Designing a minibinder for LYR motif-containing protein 5

A protein surface that mixes oily side chains with charged ones poses a chemical problem: a binder must cover the nonpolar parts without stripping water from charges that it cannot pair. The site considered here, a largely helical face of LYR motif-containing protein 5 from Endopterygota, is such a surface.

Target sequence: MAQPHRKAVLNLYKTLLYMGRDWPQGYDLFRKRLHKVFSKNSEESDPNKVLTMIKHGDFVVKEIEALYKLKKYRTIKRRYYDDN

Starting minibinder, 93 residues: SKEEVEEILEDVEKKLDNLKKAFGLDPKMVEEVKEIIREVFKKVAESKDPKKEFEKLSEELDEKLDKVGEKYGMEFSLFFLQLYIEKAFRFLN

Modelled complex:
Amino acid sequence: MAQPHRKAVLNLYKTLLYMGRDWPQGYDLFRKRLHKVFSKNSEESDPNKVLTMIKHGDFVVKEIEALYKLKKYRTIKRRYYDDN
Amino acid sequence: SKEEVEEILEDVEKKLDNLKKAFGLDPKMVEEVKEIIREVFKKVAESKDPKKEFEKLSEELDEKLDKVGEKYGMEFSLFFLQLYIEKAFRFLN
């Protein structure tokens, strides 16, 4: 277990659980897949490999957050042009 | 629209290239992933209802990407990519 990165791993895991809550095939399936992926990587004892994994996950989370910001912008723009 | 699907494809490929550079991903794996994504996105872009077509094809896409992840030992990275693609298509309306 990579003690120096434990908190960062938990935070990433919680963030990903939140992002997957509306998964098309169902949240239960998403949680099972996420847990499996994280459990396999939690067996990794090399702190540098764990840090690389965390950085990769954080990179993708930031890209998804940018998509949410873009979606919010497009939603506001669409309301302006729609008759609703 | 067809244009929005093509924009998502370009964005996904660009982000995959950025991940390749940032994390040293195997170039052969990256090309295999791109081929899978291009095949699915072509069908989605050519359909009358791209969002509905993506929902129909998403399981096949996920299965193909999972196999690539197992082949290269990159399940974690490809799981993240699958999540990104799913969120991008939710963006379509």

All structures and binding outcomes here are computed predictions, not measurements. Substitutions are always in the binder, and each variant is made from, and compared with, the best design so far.

1. What is the expected effect of F79W, at a helix 4 position that rests against the target's Phe30, Arg33 and Leu34? It is expected to diminish binding. No reliable bound arrangement emerges, so the reason is uncertain, but tryptophan may be too bulky here.

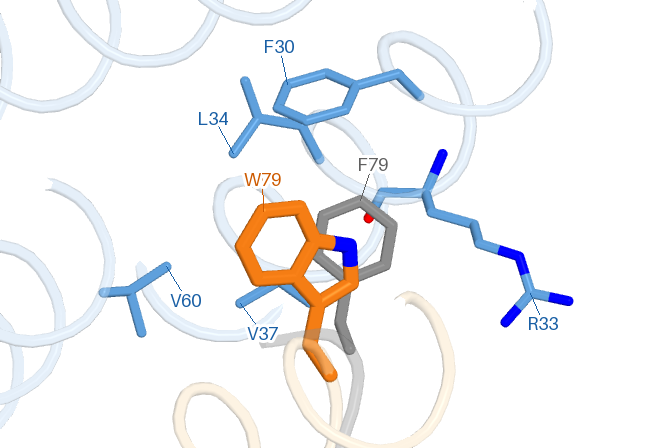
F79W near target Phe30, Arg33 and Leu34, with the old side chain gray, the new one orange and target residues blue. Throughout, dashed lines are the polar contacts of just the one model drawn; the text goes by what most predictions agree on, which may be fewer bonds.

2. Would F76W with Y84N make a stronger or weaker candidate, given that Phe76 meets target Val37, Phe38, Asn41 and Met53, and Tyr84 meets target Glu63 and Leu67? Weaker, the prediction suggests. The binder cannot be placed with confidence; crowding at 76 or lost ring packing at 84 could be responsible.

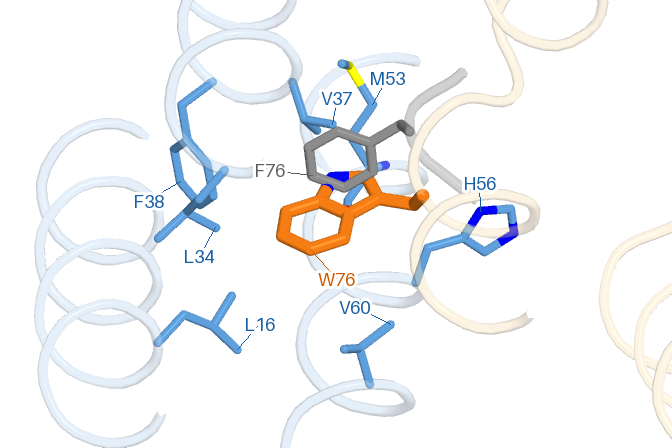
F76W among target residues including Val37, Phe38 and Met53.

3. Is binding lower or higher after F23Y, which alters a helix 1 ring lying on target Thr52, Lys55 and His56? Neither; predicted binding is essentially the same. Tyrosine still covers target Lys55 and His56, and its hydroxyl seems to add little. It is not kept.

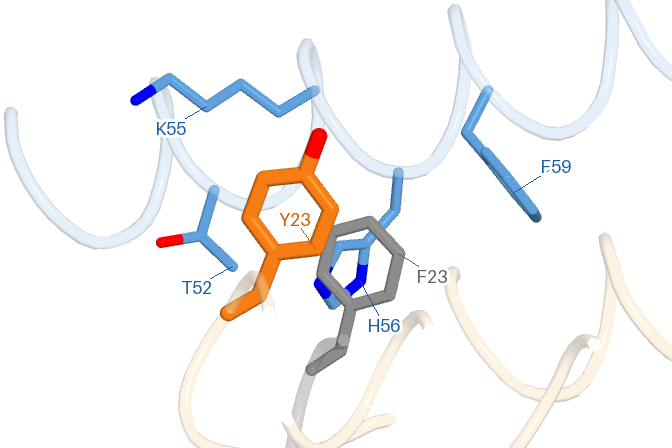
F23Y beside target Thr52, Lys55, His56 and Phe59.

4. With F76L, which removes the ring touching target Val37, Phe38, Asn41 and Met53, is binding tightened or loosened? Seemingly neither, as modelled. Leucine reaches the same residues, suggesting that this spot does not require an aromatic ring. Phe76 stays in the binder.

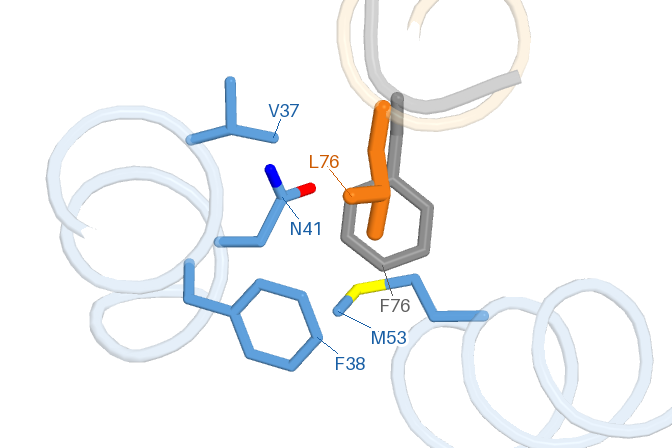
F76L with target Val37, Phe38, Asn41 and Met53.

5. Does the binder attach better after F79V and Y84G, which replace the ring on target Phe30, Arg33 and Leu34 and the ring on target Glu63 and Leu67? No, it is predicted to attach less well. There is no dependable structure to inspect. Lost packing surface is a plausible cause, and glycine may also destabilize helix 4.

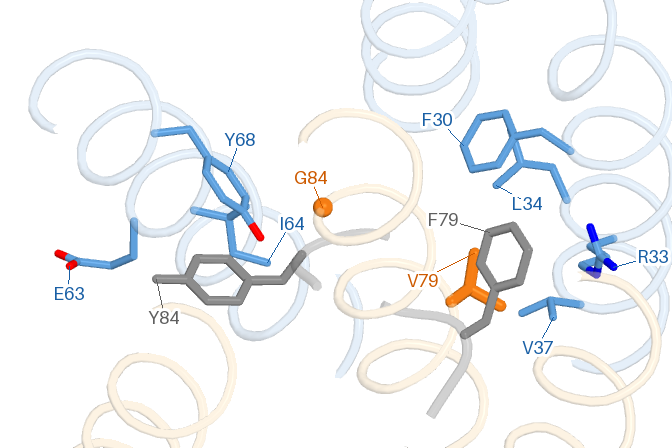
F79V and Y84G with target residues including Phe30, Arg33, Leu34 and Glu63.

6. What do D62E and F91V do to binding, when Asp62 only grazes target Trp23 and Gln25, and Phe91 leans on target Lys71? They leave computed binding about unchanged. Glu62 forms a salt bridge with target Arg33, Val91 meets target Leu67, Tyr68 and Lys71, and binder Leu92 reaches target Leu67. These added contacts bring no clear benefit, and neither substitution is kept.

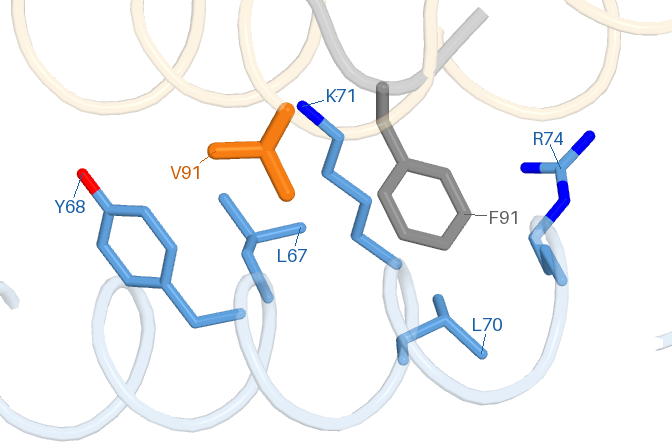
F91V with target Leu67, Tyr68, Leu70, Lys71 and Arg74.

7. What should be expected of F79Q with F80Y, where Phe79 contacts target Phe30, Arg33 and Leu34, and Phe80 contacts target Leu16, His56, Gly57 and Val60? The pair is expected to diminish binding. The complex is too uncertain to show new contacts. Polar glutamine may suit its oily surroundings poorly, though this variant cannot separate the substitutions.

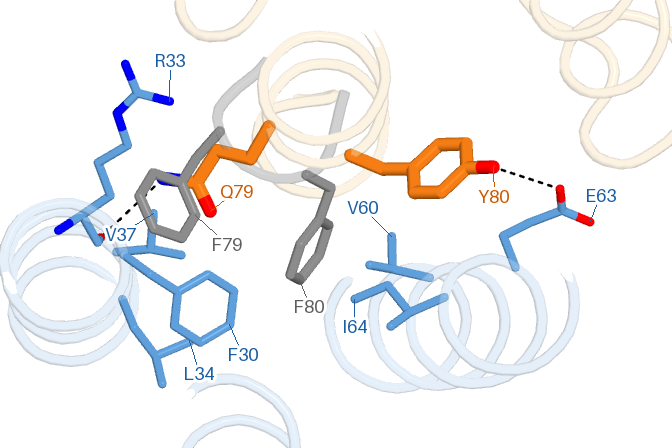
F80Y and F79Q with target residues including Phe30, Leu34 and Val60.

8. Binder Lys87 pairs with target Asp22, lies against target Met19 and Ile64, and hydrogen-bonds to the target's Tyr68 and Met19 backbone, while binder Phe91 touches target Lys71. Would K87I with F91I be a stronger or weaker candidate? Neither; it seems equivalent in the prediction. The binder shifts, neither isoleucine holds a steady contact, and binder Arg90 loses its salt bridge to target Asp22. The contacts do not explain the even result, and the pair is set aside.

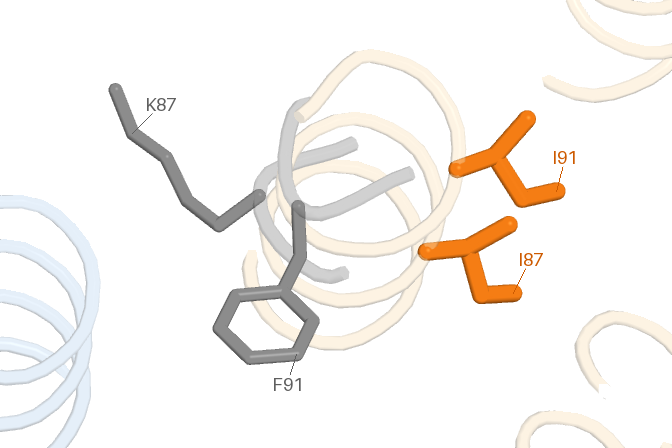
K87I and F91I, with the old binder laid onto the new pose and no target residue close enough to draw.

9. Is binding lower or higher after S77L and F91I, replacing a serine hydrogen-bonded to target His56 and the ring on target Lys71? Predicted binding is far higher. Leu77 packs against target His56, Ile91 fits among target Leu67, Tyr68 and Lys71, and binder Leu92 gains target Leu67 and Leu70. Added nonpolar packing probably outweighs the lost hydrogen bond and a lost salt bridge from binder Glu75 to target Lys40. The substitutions share the credit, and both carry forward.

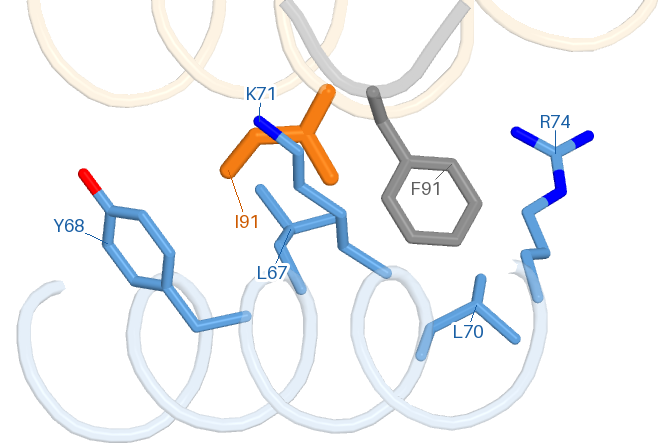
F91I with target Leu67, Tyr68, Leu70, Lys71 and Arg74.

10. With D66Y and L77N, replacing an aspartate paired with target Arg33 and the leucine on target His56, is binding tightened or loosened? Loosened, by the look of the model. Tyr66 lies on target Arg33 and hydrogen-bonds to target Lys36, while Asn77 touches and hydrogen-bonds to target His56. These bonds may not repay the lost salt bridge and leucine surface, since polar groups must give up water to form them.

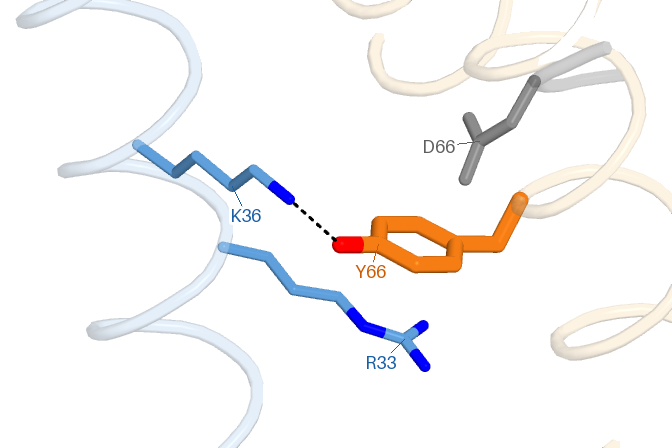
D66Y beside target Arg33 and Lys36.

11. Does the binder attach better after I91M, at the position touching target Leu67, Tyr68 and Lys71? No, it is predicted to attach far less well. Methionine has the same neighbours, but binder Leu92 leaves target Leu67 and Leu70, and binder Gln82 loses its hydrogen bond to target Arg33. A compact, branched side chain may seat this helix end better than a long, flexible one.

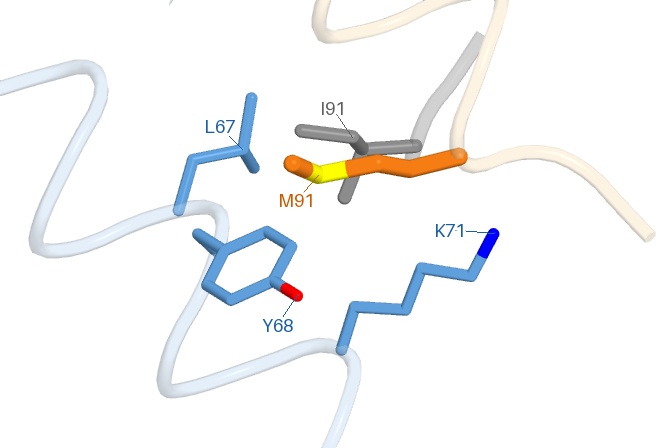
I91M with target Leu67, Tyr68 and Lys71.

12. What does E4K do to binding, reversing a helix 1 charge that has no lasting contact with the target? It enhances predicted binding and is carried forward. Lys4 makes no steady contact either, so direct contacts do not explain the gain.

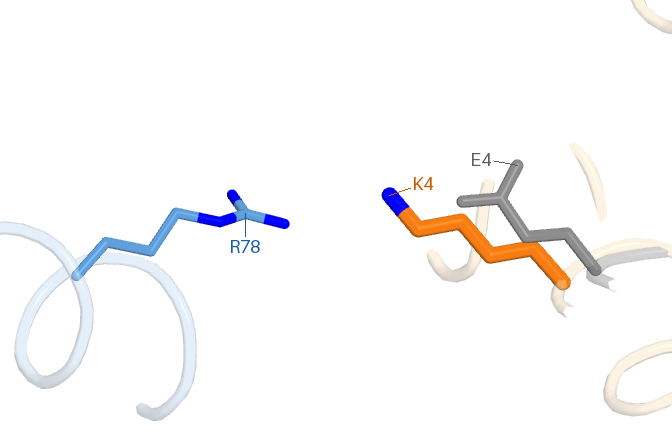
E4K and target Arg78.

13. Binder Phe80 sits among target Leu16, Met53, His56, Gly57 and Val60, and binder Lys87 engages target Met19, Asp22, Ile64 and Tyr68. What is the expected effect of F80H with K87V? Binding is expected to diminish greatly. The binder shifts, leaving His80 on target Val60 and Glu63, and Val87 on target Trp23 and Leu67. The more polar ring may fit the oily recess poorly, and valine cannot make lysine's polar bonds; either could contribute.

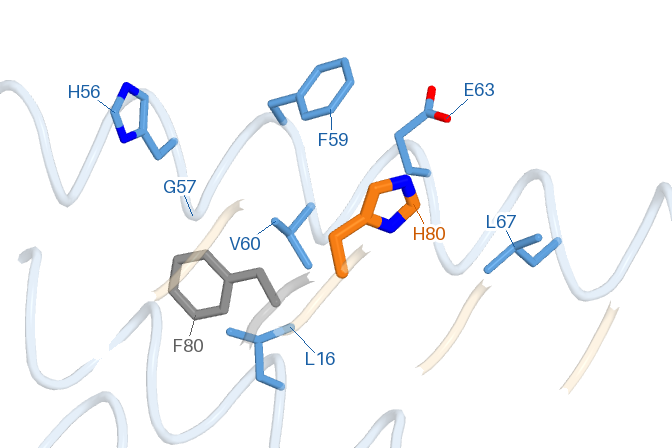
F80H with target residues including Leu16, His56, Val60 and Glu63.

14. Would E75N with L92I be a stronger or weaker candidate, when Glu75 again pairs with target Lys40 and Leu92 covers target Leu67 and Leu70? Much weaker, the model suggests. Asn75 only brushes target Val37, Lys40 and Asn41, and Ile92 has no stable contact. The lost charge pair, the lost packing or both may be responsible.

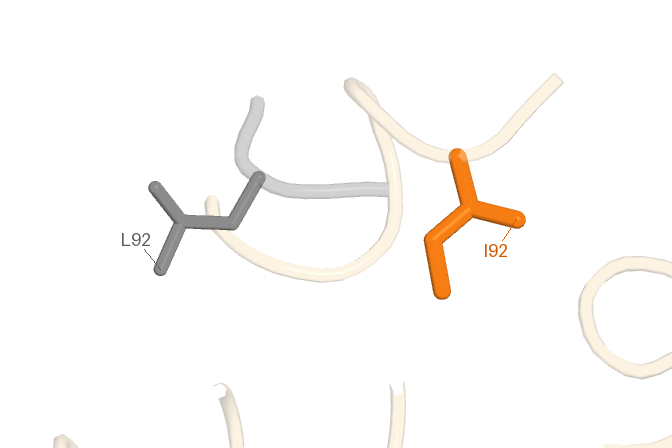
L92I, with the old binder overlaid on the new pose and no target residue near enough to draw.

15. Is binding lower or higher after E86F, replacing a glutamate that rests on target Trp23 and Pro24, close to the like charge of target Asp22? Computed binding is far lower. The binder moves and Phe86 merely skims target Gln25, while binder Phe80 loses target Leu16 and binder Lys15 loses its packing on target Glu63. The rearrangement seems to cost more than any relief of repulsion.

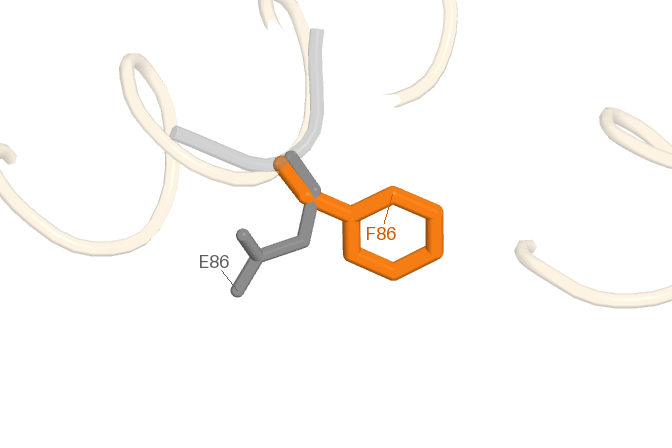
E86F, with the old binder superimposed on the new pose and no target residue within drawing range.

16. Binder Lys15 lies against target Glu63 in a salt bridge, and binder Glu86 still sits by target Asp22, Trp23 and Pro24. With K15L and E86F together, is binding tightened or loosened? Tightened, by the look of the prediction, and both carry forward. Leu15 covers target Phe59 and Glu63, Phe86 settles on target Asp22, Trp23 and Pro24, and binder Glu7 and Asp11 pair with target Arg78 and Arg74, respectively. Since E86F alone fares badly, Leu15 may favor a placement that lets the ring reach the loop. K15L is not tested alone.

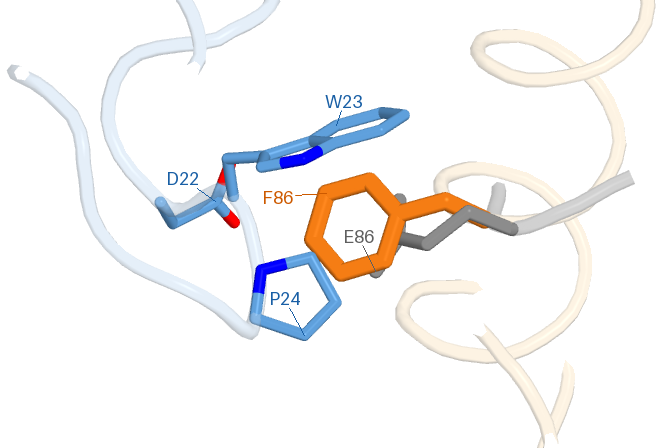
E86F with target Asp22, Trp23 and Pro24.

17. Does the binder attach better after F79L, replacing the ring against target Phe30, Arg33, Leu34 and Val37? No, it is predicted to attach about as before. Leucine retains target Leu34 and Val37, so a medium-sized nonpolar side chain appears sufficient. The binder keeps Phe79.

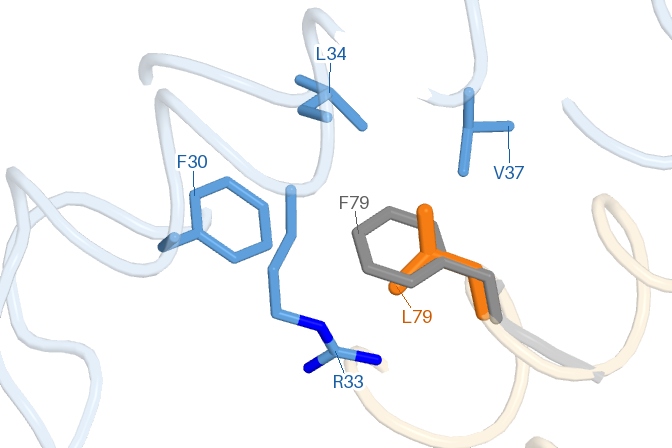
F79L with target Phe30, Arg33, Leu34 and Val37.

18. What do Q82F and F86E do to binding, when Gln82 hydrogen-bonds to target Arg33 and Phe86 covers target Asp22, Trp23 and Pro24? They impair modelled binding. Phe82 touches target Trp23, and Glu86 touches target Trp23 and Pro24. The cost may come from losing the hydrogen bond, from returning an acid to the vicinity of target Asp22, or from both.

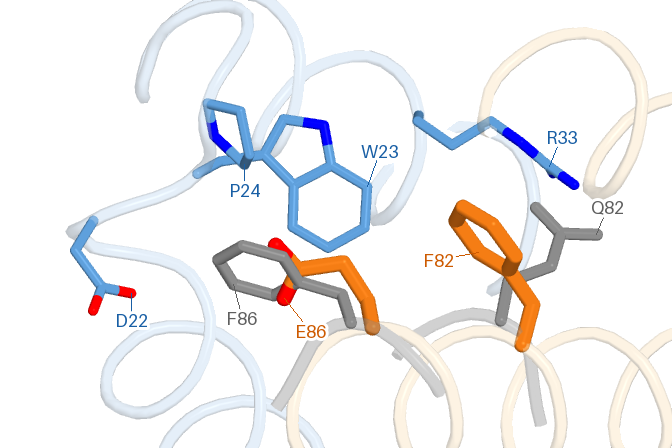
F86E and Q82F with target Asp22, Trp23, Pro24 and Arg33.

19. What is the expected effect of E59R with F80Y, where Glu59 hardly reaches target Gln25 and Phe80 sits among target Leu16, Met53, His56, Gly57 and Val60? Essentially no effect is expected. Arg59 rests on target Gln25, while Tyr80 keeps most of the ring's packing and hydrogen-bonds to the target's Met53 backbone. That bond may just offset the cost of burying a hydroxyl. Neither substitution is kept.

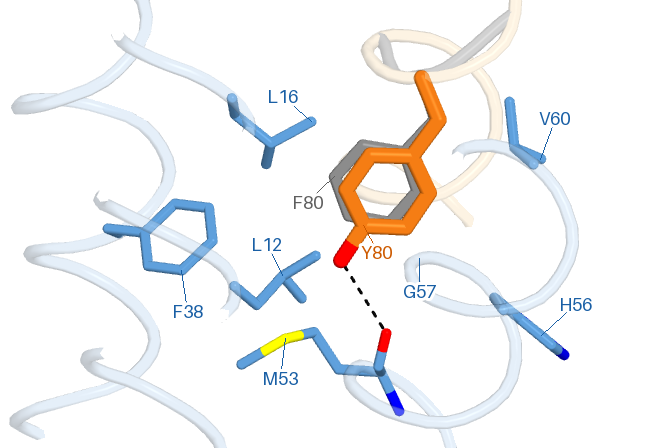
F80Y with target residues including Leu16, Met53, His56 and Val60.

The best design overall is variant 16, which carries E4K, K15L, S77L, E86F and F91I. It is predicted to bind far better than the starting design, and its interface is modelled with confidence.

Final sequence: SKEKVEEILEDVEKLLDNLKKAFGLDPKMVEEVKEIIREVFKKVAESKDPKKEFEKLSEELDEKLDKVGEKYGMEFLLFFLQLYIFKAFRILN

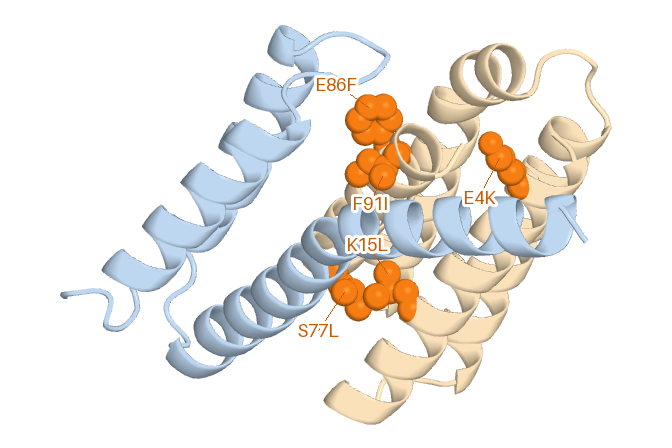
The whole final complex, with the target pale blue, the binder pale orange and side chains that differ from the start as orange spheres.

The predictions favor a binder whose helix 4 lays a nonpolar face along the target. Binder Phe76, Phe79 and Phe80 form its core, with Leu83 and Tyr84 continuing it. Leucine serves about as well at 76 or 79, and tyrosine is tolerated at 80 alongside E59R. Leu77 against target His56 and Ile91 against target Leu67, Tyr68 and Lys71 are favored as a pair, with binder Leu92 extending the packing to target Leu70. Phe86 on the target's Asp22 to Pro24 loop is favored only in company with Leu15, which rests on target Phe59 and Glu63.

Around this core, the favored design pairs binder Glu7, Asp11, Asp66 and Glu75 with target Arg78, Arg74, Arg33 and Lys40, respectively. Binder Lys87 and Arg90 meet target Asp22, and binder Gln82 hydrogen-bonds to target Arg33. Binder Lys4 is favored for no evident reason, and in the final model it even lies against the like charge of target Arg78.

The predictions argue against tryptophan at binder position 79, methionine at 91, and Phe86 while Lys15 remains. With less certainty, because these changes come in pairs, they also disfavor tryptophan at 76, asparagine at 77, glutamine or valine at 79, histidine at 80, a small residue at 84, and E75N with L92I. Overall, they favor nonpolar side chains of fitting size and shape at the center, with complementary charges around the edge.